# Substitutions in a minibinder against an actinomycete membrane protein

The target is an integral membrane protein from Actinomycetes.

Target sequence: MRGRKVLQPGVGLAFAHGAFNIAGGLWPLVHLRSFEWVFGPKTDEWLQMTTGGLLVSAGVAQLAAAPAPRGPAQARRIGLGTALTLLAVDLVYVPKGRIRPTYLLDAAMQTGWIAAWLRTARPGRPTTA

Starting binder: NKPAKFFKALMTAQDELVEIAESDDPLSDDEIDKKLAAIIGKLAAAAAKALGDDKLAKKYTKTAKKLIKKGKSVFEVVYAHLN

Folding the sequences together gives this model.
Amino acid sequence: MRGRKVLQPGVGLAFAHGAFNIAGGLWPLVHLRSFEWVFGPKTDEWLQMTTGGLLVSAGVAQLAAAPAPRGPAQARRIGLGTALTLLAVDLVYVPKGRIRPTYLLDAAMQTGWIAAWLRTARPGRPTTA
Amino acid sequence: NKPAKFFKALMTAQDELVEIAESDDPLSDDEIDKKLAAIIGKLAAAAAKALGDDKLAKKYTKTAKKLIKKGKSVFEVVYAHLN
Repeated sequence: MRGRKVLQPGVGLAFAHGAFNIAGGLWPLVHLRSFEWVFGPKTDEWLQMTTGGLLVSAGVAQLAAAPAPRGPAQARRIGLGTALTLLAVDLVYVPKGRIRPTYLLDAAMQTGWIAAWLRTARPGRPTTA
Repeated sequence: NKPAKFFKALMTAQDELVEIAESDDPLSDDEIDKKLAAIIGKLAAAAAKALGDDKLAKKYTKTAKKLIKKGKSVFEVVYAHLN
């Protein structure tokens, strides 16, 4: 269909969340030392590189999906899954002292991404004036 | 047993969030926050249980219920779980 379409809900959020995931994943891939200064030493560097690479890949998928017709829904599924996983790890390991309290900032940001996806206009939901 | 229970809790939480996001029901922002806080609380409790920390799991269950009843934001619930 070549016709004009109303901008789908969640396109901007998909771009923003995808960019966030790419930046966060790239950080330990490009500059592991500074990442460790903020979040603590990583004894299993290969695991940090693996998780960073996977997060970048998820973010790239979110960016690729954002302009597609049903793409924001796919970006939402990816974003909720990644954010929920990262938040769950923070909720367990920060209070147990296994990871630095700086992960409180990560927990806040992941909660914010989840909340934003839940508040984004859905198919059939009236837009705000 | 413990890892499987956490995995189920994570999948359940994700499915519940997707249901909220895809629902045609006109939920207010406050109703969304309450549902999200409840989901996060259940997941945190399941994660603590998976690590064998039943005391922390009970604390997380109580904390989420209490703060939701008081009308606290989802960020306040997350902060309370982290401290």

All structures here are predicted, and every binding outcome is computed from them rather than measured.

## 1. p.Ile32Trp + p.Leu36Pro

In the binder's second helix, Ile32 rests on target Leu118 and Arg119, and Leu36 on target Ile114, Ala115 and Leu118. How does p.Ile32Trp + p.Leu36Pro affect binding strength?

Predicted strength is essentially unaffected, so the start remains the working design. Both new residues touch target Leu118, and the tryptophan reaches Arg122, but the salt bridges to target Arg119 disappear. Proline usually strains a helix; added packing elsewhere may compensate.

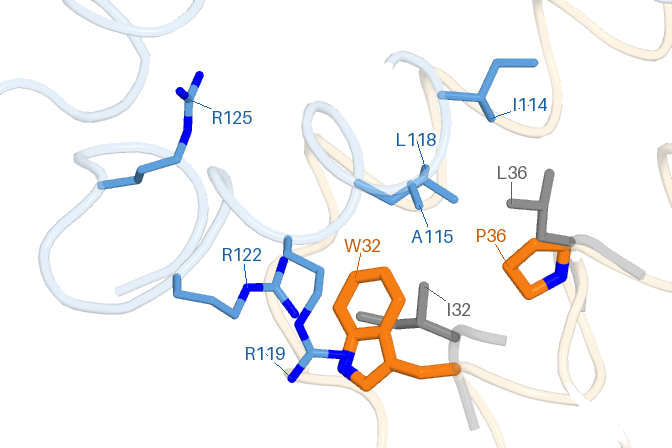
The p.Ile32Trp + p.Leu36Pro sites, with old side chains gray, new ones orange, and target residues, including Ile114, Leu118, Arg119 and Arg122, blue. Dashes in these pictures mark polar contacts in a single prediction; the description keeps to bonds found in a majority of the models.

## 2. p.Phe75Ser

Binder Phe75, in helix 4, covers target Ala108, Thr111 and Gly112. What does p.Phe75Ser do to binding?

It impairs predicted binding and is dropped. The serine cannot be placed with confidence. These small target residues probably offer a shallow surface that a broad ring covers better than a short polar group.

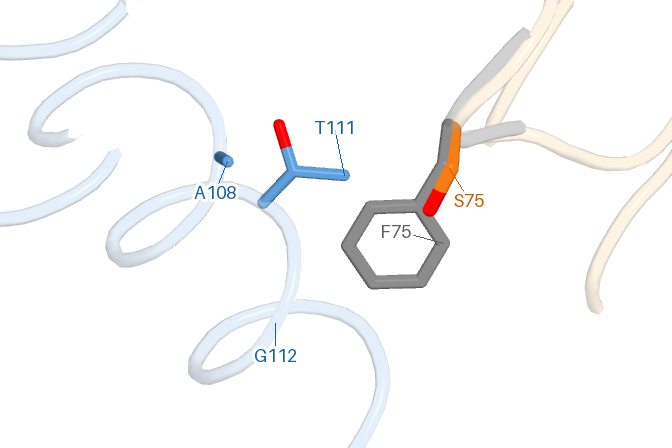
The p.Phe75Ser site beside target Ala108, Thr111 and Gly112.

## 3. p.Gln14Arg + p.Ala21Gln

In binder helix 1, Gln14 grazes target Arg77, Gly81 and Leu84, while Ala21 meets target Arg76. How well is the target recognised after p.Gln14Arg + p.Ala21Gln?

Modelled recognition looks much the same, and neither is kept. Binder Gln21 retains the alanine's contact. Binder Arg14 lies against target Leu84 but close to Arg77, where charge repulsion may cancel the extra packing.

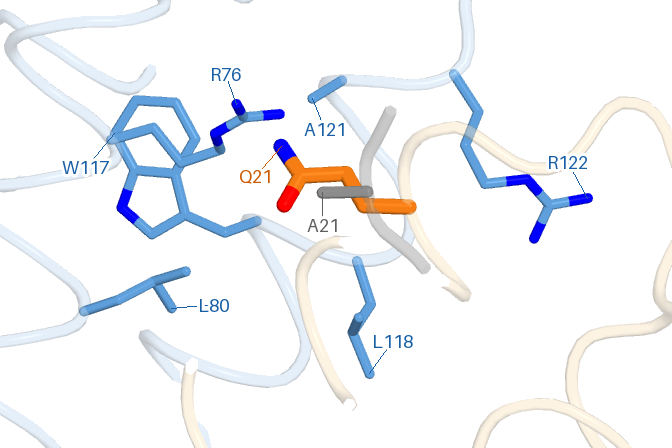
The p.Ala21Gln site with target Arg76, Leu80, Trp117 and Leu118.

## 4. p.Glu22Gln + p.Leu43Arg

Binder Glu22, in helix 1, forms a salt bridge with target Arg76; binder Leu43, in helix 2, contacts target Leu84 and Ala88. What should we expect from p.Glu22Gln + p.Leu43Arg?

Binding is predicted to be about unchanged, and the working design stands. The glutamine only brushes target Arg76, the new arginine finds no stable partner, and the bridges to target Arg119 are lost. The contacts do not explain why this costs so little.

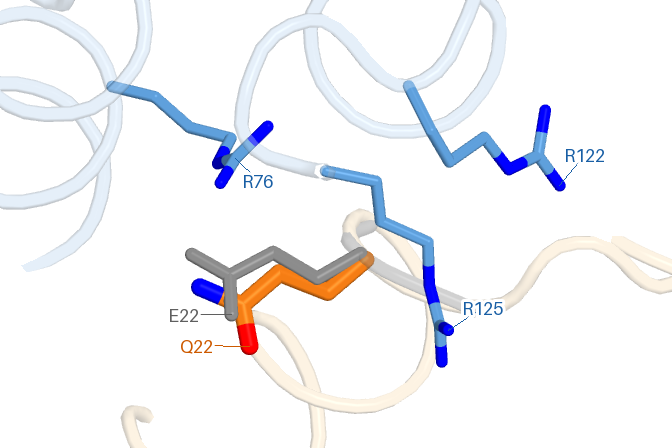
The p.Glu22Gln site with target Arg76, Arg122 and Arg125.

## 5. p.Gln14Tyr + p.Ser23Gly

Binder Gln14 skims target Arg77, Gly81 and Leu84, and Ser23, in the following binder loop, has no lasting contact. What impact does p.Gln14Tyr + p.Ser23Gly have?

Predicted binding strength increases, and this candidate becomes the working design. The tyrosine hydrogen-bonds to the backbone of target Arg77 and lies over Leu80 and Gly81. The backbones of binder Gly23 and Asp25 bond to target Arg122. The anchored ring, a more adaptable loop, or both could be responsible.

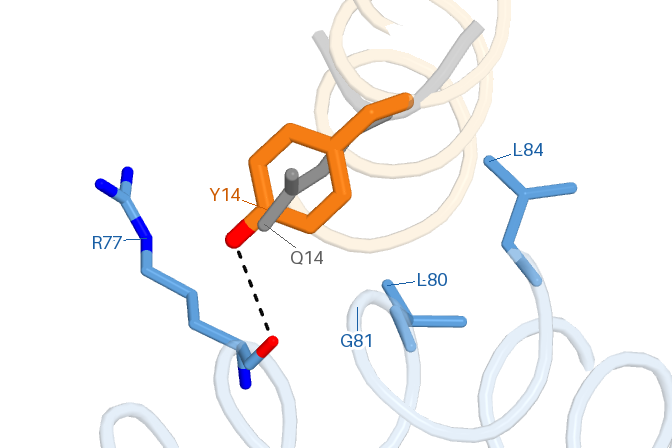
The p.Gln14Tyr site with target Arg77, Leu80, Gly81 and Leu84.

## 6. p.Asp25Glu + p.Ala47Gly

Binder Asp25 now makes that loop bond to target Arg122, while binder Ala47, in helix 2, scarcely reaches target Val92. What does p.Asp25Glu + p.Ala47Gly do?

It enhances computed binding, and both substitutions carry forward. The glutamate gives up the bond and grazes target Arg125, and the glycine stays at the edge of target Val92. These contacts leave the gain unexplained.

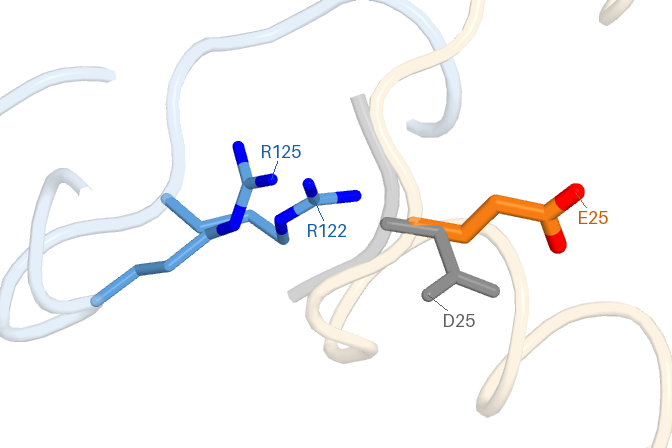
The p.Asp25Glu site with target Arg122 and Arg125.

## 7. p.Asp33Glu + p.Tyr60His

Binder Asp33, in helix 2, pairs with target Arg119; binder Tyr60, in helix 3, now lightly touches target Leu91 and Pro95. How does recognition respond to p.Asp33Glu + p.Tyr60His?

Predicted recognition improves, and both join the working design. The glutamate preserves the salt bridge, and the histidine hydrogen-bonds to the backbone of target Leu91. A longer acid or a smaller polar ring may fit better, but their effects cannot be separated.

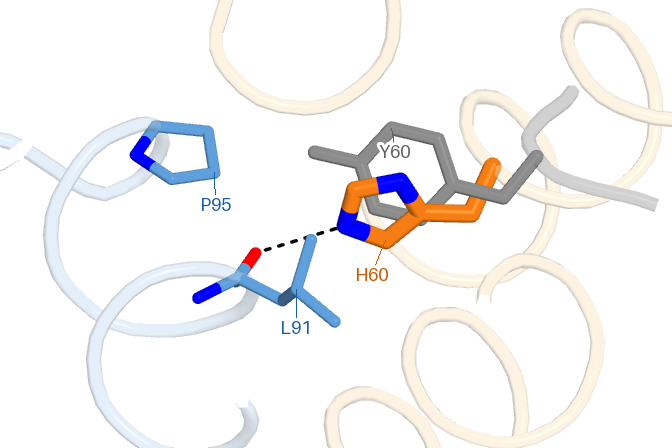
The p.Tyr60His site with target Leu91 and Pro95.

## 8. p.Ala50Leu

Binder Ala50, in helix 2, makes no consistent target contact. What is the expected outcome of p.Ala50Leu?

Improved binding is predicted, and the substitution is kept. The leucine only brushes target Val92, but binder Phe6 and Leu51 now settle against that valine, and binder Leu43 shifts from target Leu84 to Leu91. The benefit may therefore be indirect, arising from rearranged hydrophobic neighbours.

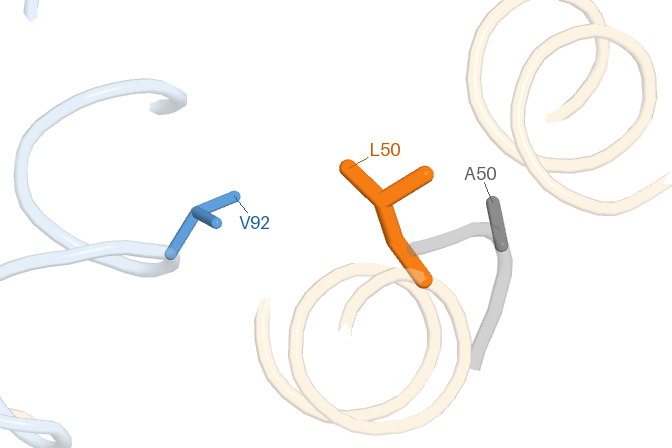
The p.Ala50Leu site beside target Val92.

## 9. p.Ala13Gly + p.His81Asn

Binder Ala13, in helix 1, sits against target Leu84; binder His81, in helix 4, skims target Leu91 and Pro95. How does p.Ala13Gly + p.His81Asn affect binding strength?

Predicted strength decreases, so both are set aside. The glycine hardly reaches target Leu84, and the asparagine remains peripheral. Losing a methyl group could weaken both packing and the helix, although the asparagine may also contribute.

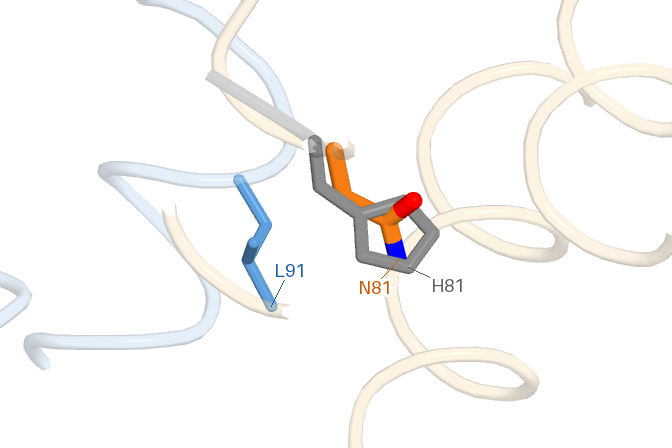
The p.His81Asn site beside target Leu91.

## 10. p.Leu82Met

Binder Leu82, in helix 4, nestles among target Leu91, Val94, Pro95 and Leu104. What does p.Leu82Met do to binding?

It leaves modelled binding about unchanged, and leucine stays. Methionine exchanges target Pro95 for Asp90 and Ala107 while keeping the other contacts. This patch seems to accept either similarly sized hydrophobic side chain.

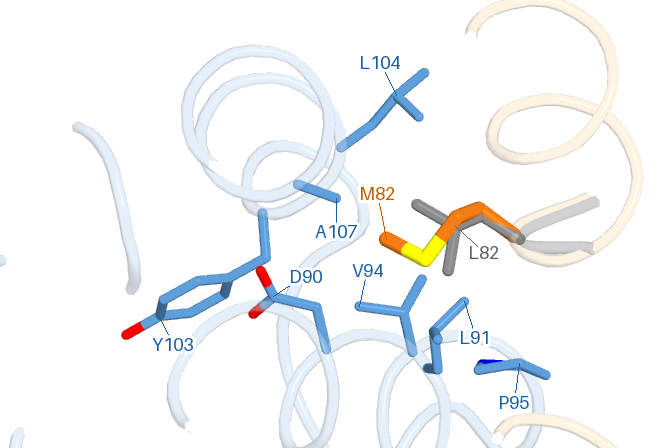
The p.Leu82Met site with target Asp90, Leu91, Val94, Pro95, Leu104 and Ala107.

## 11. p.Ala44Gly + p.Val74Leu

Binder Ala44, in helix 2, touches target Leu91, and binder Val74, in helix 4, touches target Thr111. What happens to recognition with p.Ala44Gly + p.Val74Leu?

Predicted recognition suffers, and neither is adopted. The leucine still meets target Thr111, but the glycine largely loses Leu91, and binder Glu33 loses its salt bridge. Removing bulk at one site while adding it at another may unsettle the helices.

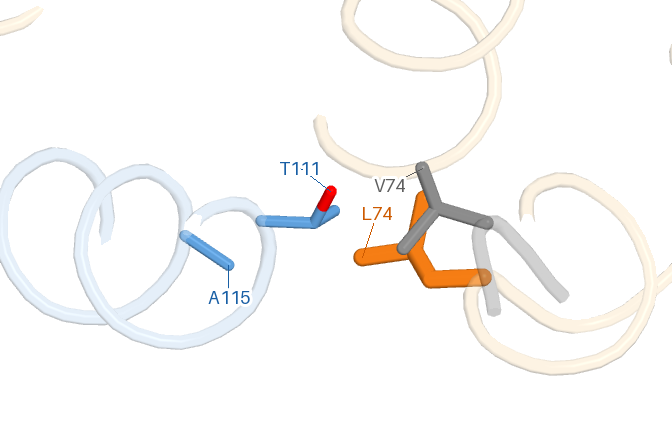
The p.Val74Leu site with target Thr111 and Ala115.

## 12. p.Asp29Ser + p.Leu43Phe

Along binder helix 2, Asp29 pairs with target Arg119, and Leu43 now lies on target Ala88 and Leu91. What should we expect of p.Asp29Ser + p.Leu43Phe?

Greatly diminished binding is predicted, and the candidate is dropped. The serine replaces the salt bridge with hydrogen bonds. The phenylalanine contacts target Leu84 and Ala88, while both it and binder Ala44 lose target Leu91. Since candidate 4 tolerates a flexible arginine here and the loss of that bridge, the rigid ring may be disturbing the fit, though it is not tested alone.

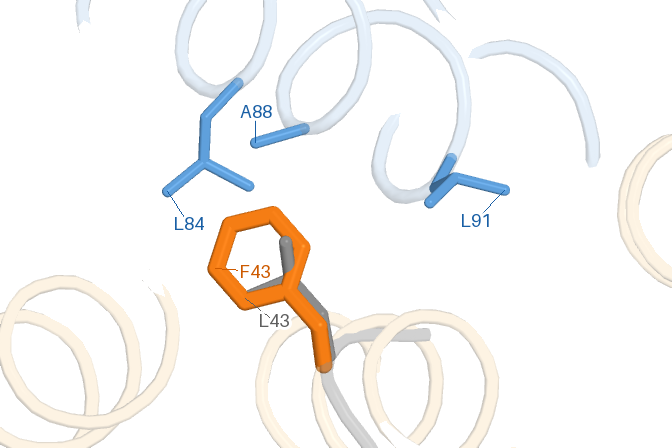
The p.Leu43Phe site with target Leu84, Ala88 and Leu91.

## 13. p.Phe6Asp + p.Leu36Phe

Binder Phe6, in helix 1, covers target Val92; binder Leu36 meets target Ile114, Ala115 and Leu118. What is the impact of p.Phe6Asp + p.Leu36Phe?

Computed binding strength falls sharply, and the working design stands. The aspartate has no stable target partner. The new ring adds target Thr111, but binder Ala13 and Leu43 lose contacts with target Leu84 and Leu91 respectively. Charge beside a hydrophobic patch, crowding by the ring, or both may explain the fall.

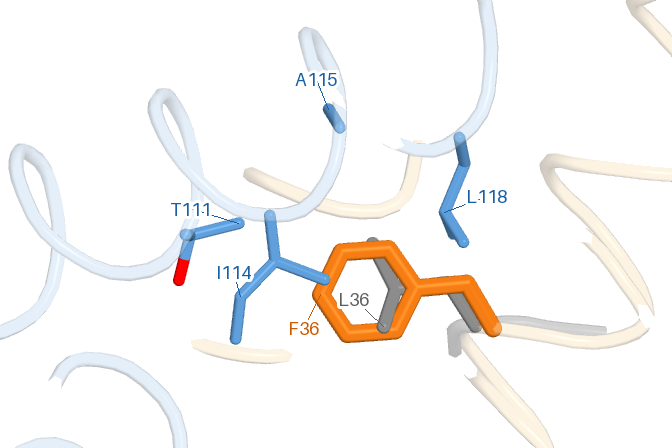
The p.Leu36Phe site with target Thr111, Ile114, Ala115 and Leu118.

## 14. p.Ile40Phe

Binder Ile40, midway along helix 2, rests on target Leu87 and Leu91. What does p.Ile40Phe do to binding?

Predicted binding stays roughly level, so isoleucine remains. The ring keeps target Leu87 and trades Leu91 for Thr111 and Ile114, while binder Leu17 and Leu36 lose some packing. Gains and losses plausibly balance.

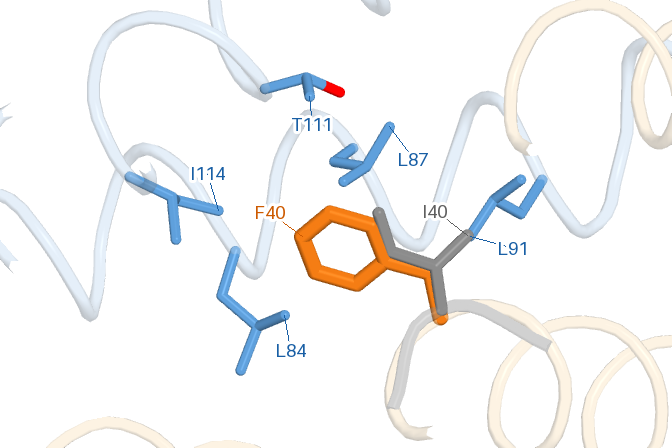
The p.Ile40Phe site with target Leu87, Leu91, Thr111 and Ile114.

## 15. p.Tyr14Asp + p.Ala38Lys

Binder Tyr14 bonds to the backbone of target Arg77 and covers Leu80, Gly81 and Leu84; binder Ala38, in helix 2, has no regular target partner. How does recognition fare with p.Tyr14Asp + p.Ala38Lys?

It looks essentially the same in the prediction, and neither is retained. The lysine stays unengaged, while the aspartate touches target Leu84 and forms a salt bridge with Arg77, which binder Glu22 relinquishes. This pairing may stand in for the tyrosine's hydrogen bond and wider packing.

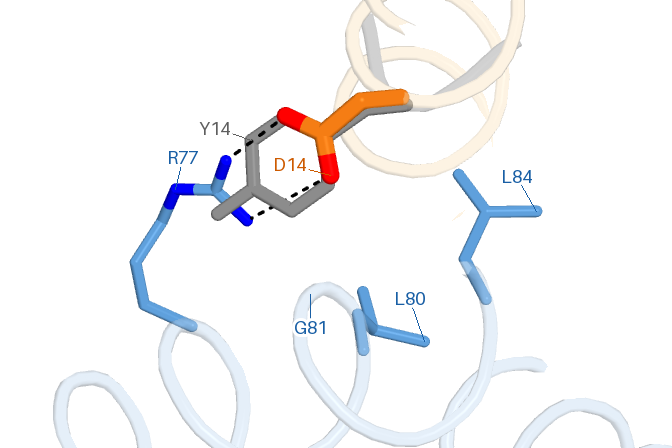
The p.Tyr14Asp site with target Arg77, Leu80, Gly81 and Leu84.

## 16. p.Val18Leu

Binder Val18, in helix 1, just reaches target Arg77 and Leu80. What outcome is expected from p.Val18Leu?

The prediction is for nearly unchanged binding, and valine stays. Leucine touches the same residues just as lightly, suggesting a rim position where extra length adds little.

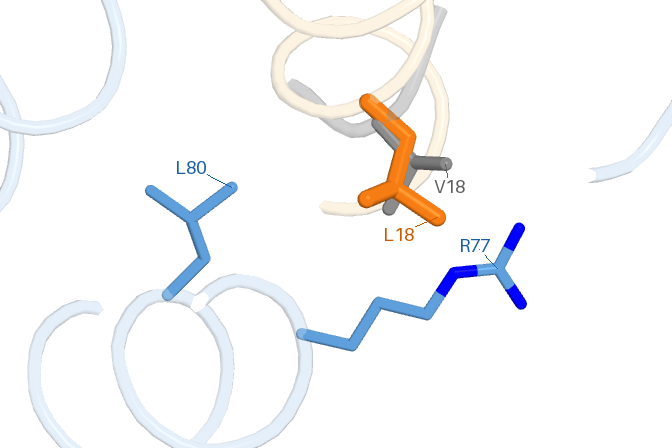
The p.Val18Leu site with target Arg77 and Leu80.

## 17. p.Tyr14Trp + p.Leu51Met

Binder Tyr14 holds the backbone of target Arg77 and lies across Leu80, Gly81 and Leu84; binder Leu51, in helix 2, contacts target Val92, Tyr93 and Lys96. How does p.Tyr14Trp + p.Leu51Met affect binding strength?

Modelled strength decreases, and both are discarded. Methionine keeps the leucine's partners. Tryptophan lies against target Arg77, Leu80 and Leu84 but loses the hydrogen bond and the Gly81 contact. Those losses are a plausible cause, although methionine could share the cost.

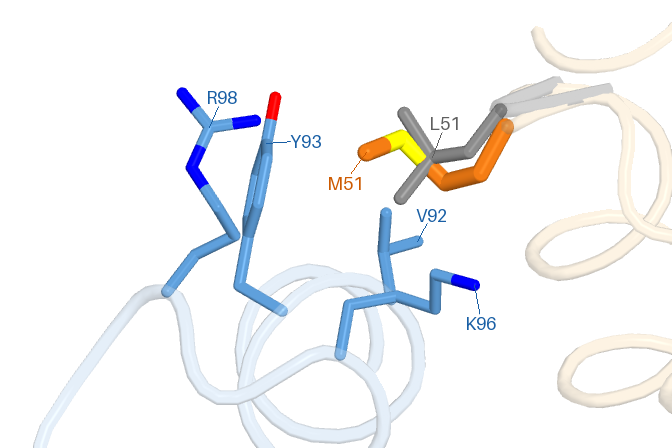
The p.Leu51Met site with target Val92, Tyr93, Lys96 and Arg98.

## What this target wants from a binder

Candidate 8 is the best of the series, with predicted binding far better than the start. It carries p.Gln14Tyr + p.Ser23Gly + p.Asp25Glu + p.Asp33Glu + p.Ala47Gly + p.Ala50Leu + p.Tyr60His.

Final binder: NKPAKFFKALMTAYDELVEIAEGDEPLSDDEIEKKLAAIIGKLAAAGAKLLGDDKLAKKHTKTAKKLIKKGKSVFEVVYAHLN

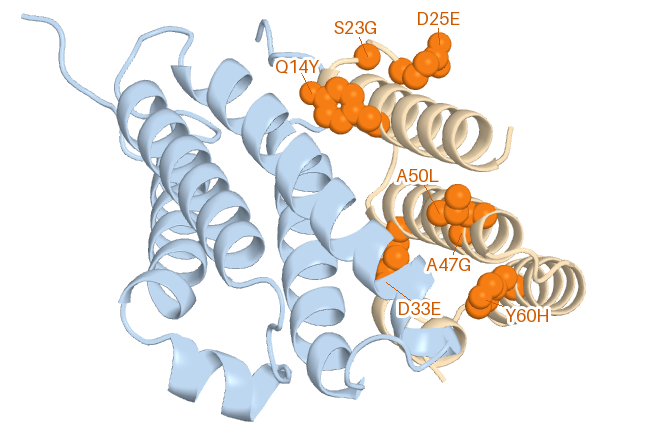
The final complex, with the target pale blue, the binder pale orange and side chains that differ from the start as orange spheres.

The predictions favor a broad hydrophobic face against the target's helices. Binder Leu10, Ala13 and Leu17 gather around target Leu84; binder Ile40, Leu43, Ala44 and Leu82 around target Leu91; and binder Ile20, Ile32 and Leu36 around target Leu118. Binder Phe6 and Leu51 cover target Val92. Single substitutions give the clearest lessons: phenylalanine is preferred to serine at binder position 75, and leucine to alanine at 50, while 18, 40 and 82 each accept another hydrophobic residue.

At binder position 14, the predictions favor a polar link to target Arg77, from tyrosine or apparently aspartate. Acids at binder positions 22, 29, 33 and 53 complement target Arg76, Arg77, Arg119 and Lys96, although some of these bridges can be lost at little predicted cost.

They disfavor the candidates that put phenylalanine at binder position 36 or 43, aspartate at 6, tryptophan at 14, or glycine in place of the contacting alanines at 13 and 44. Each of these comes with a second substitution, so the individual cautions remain inferences.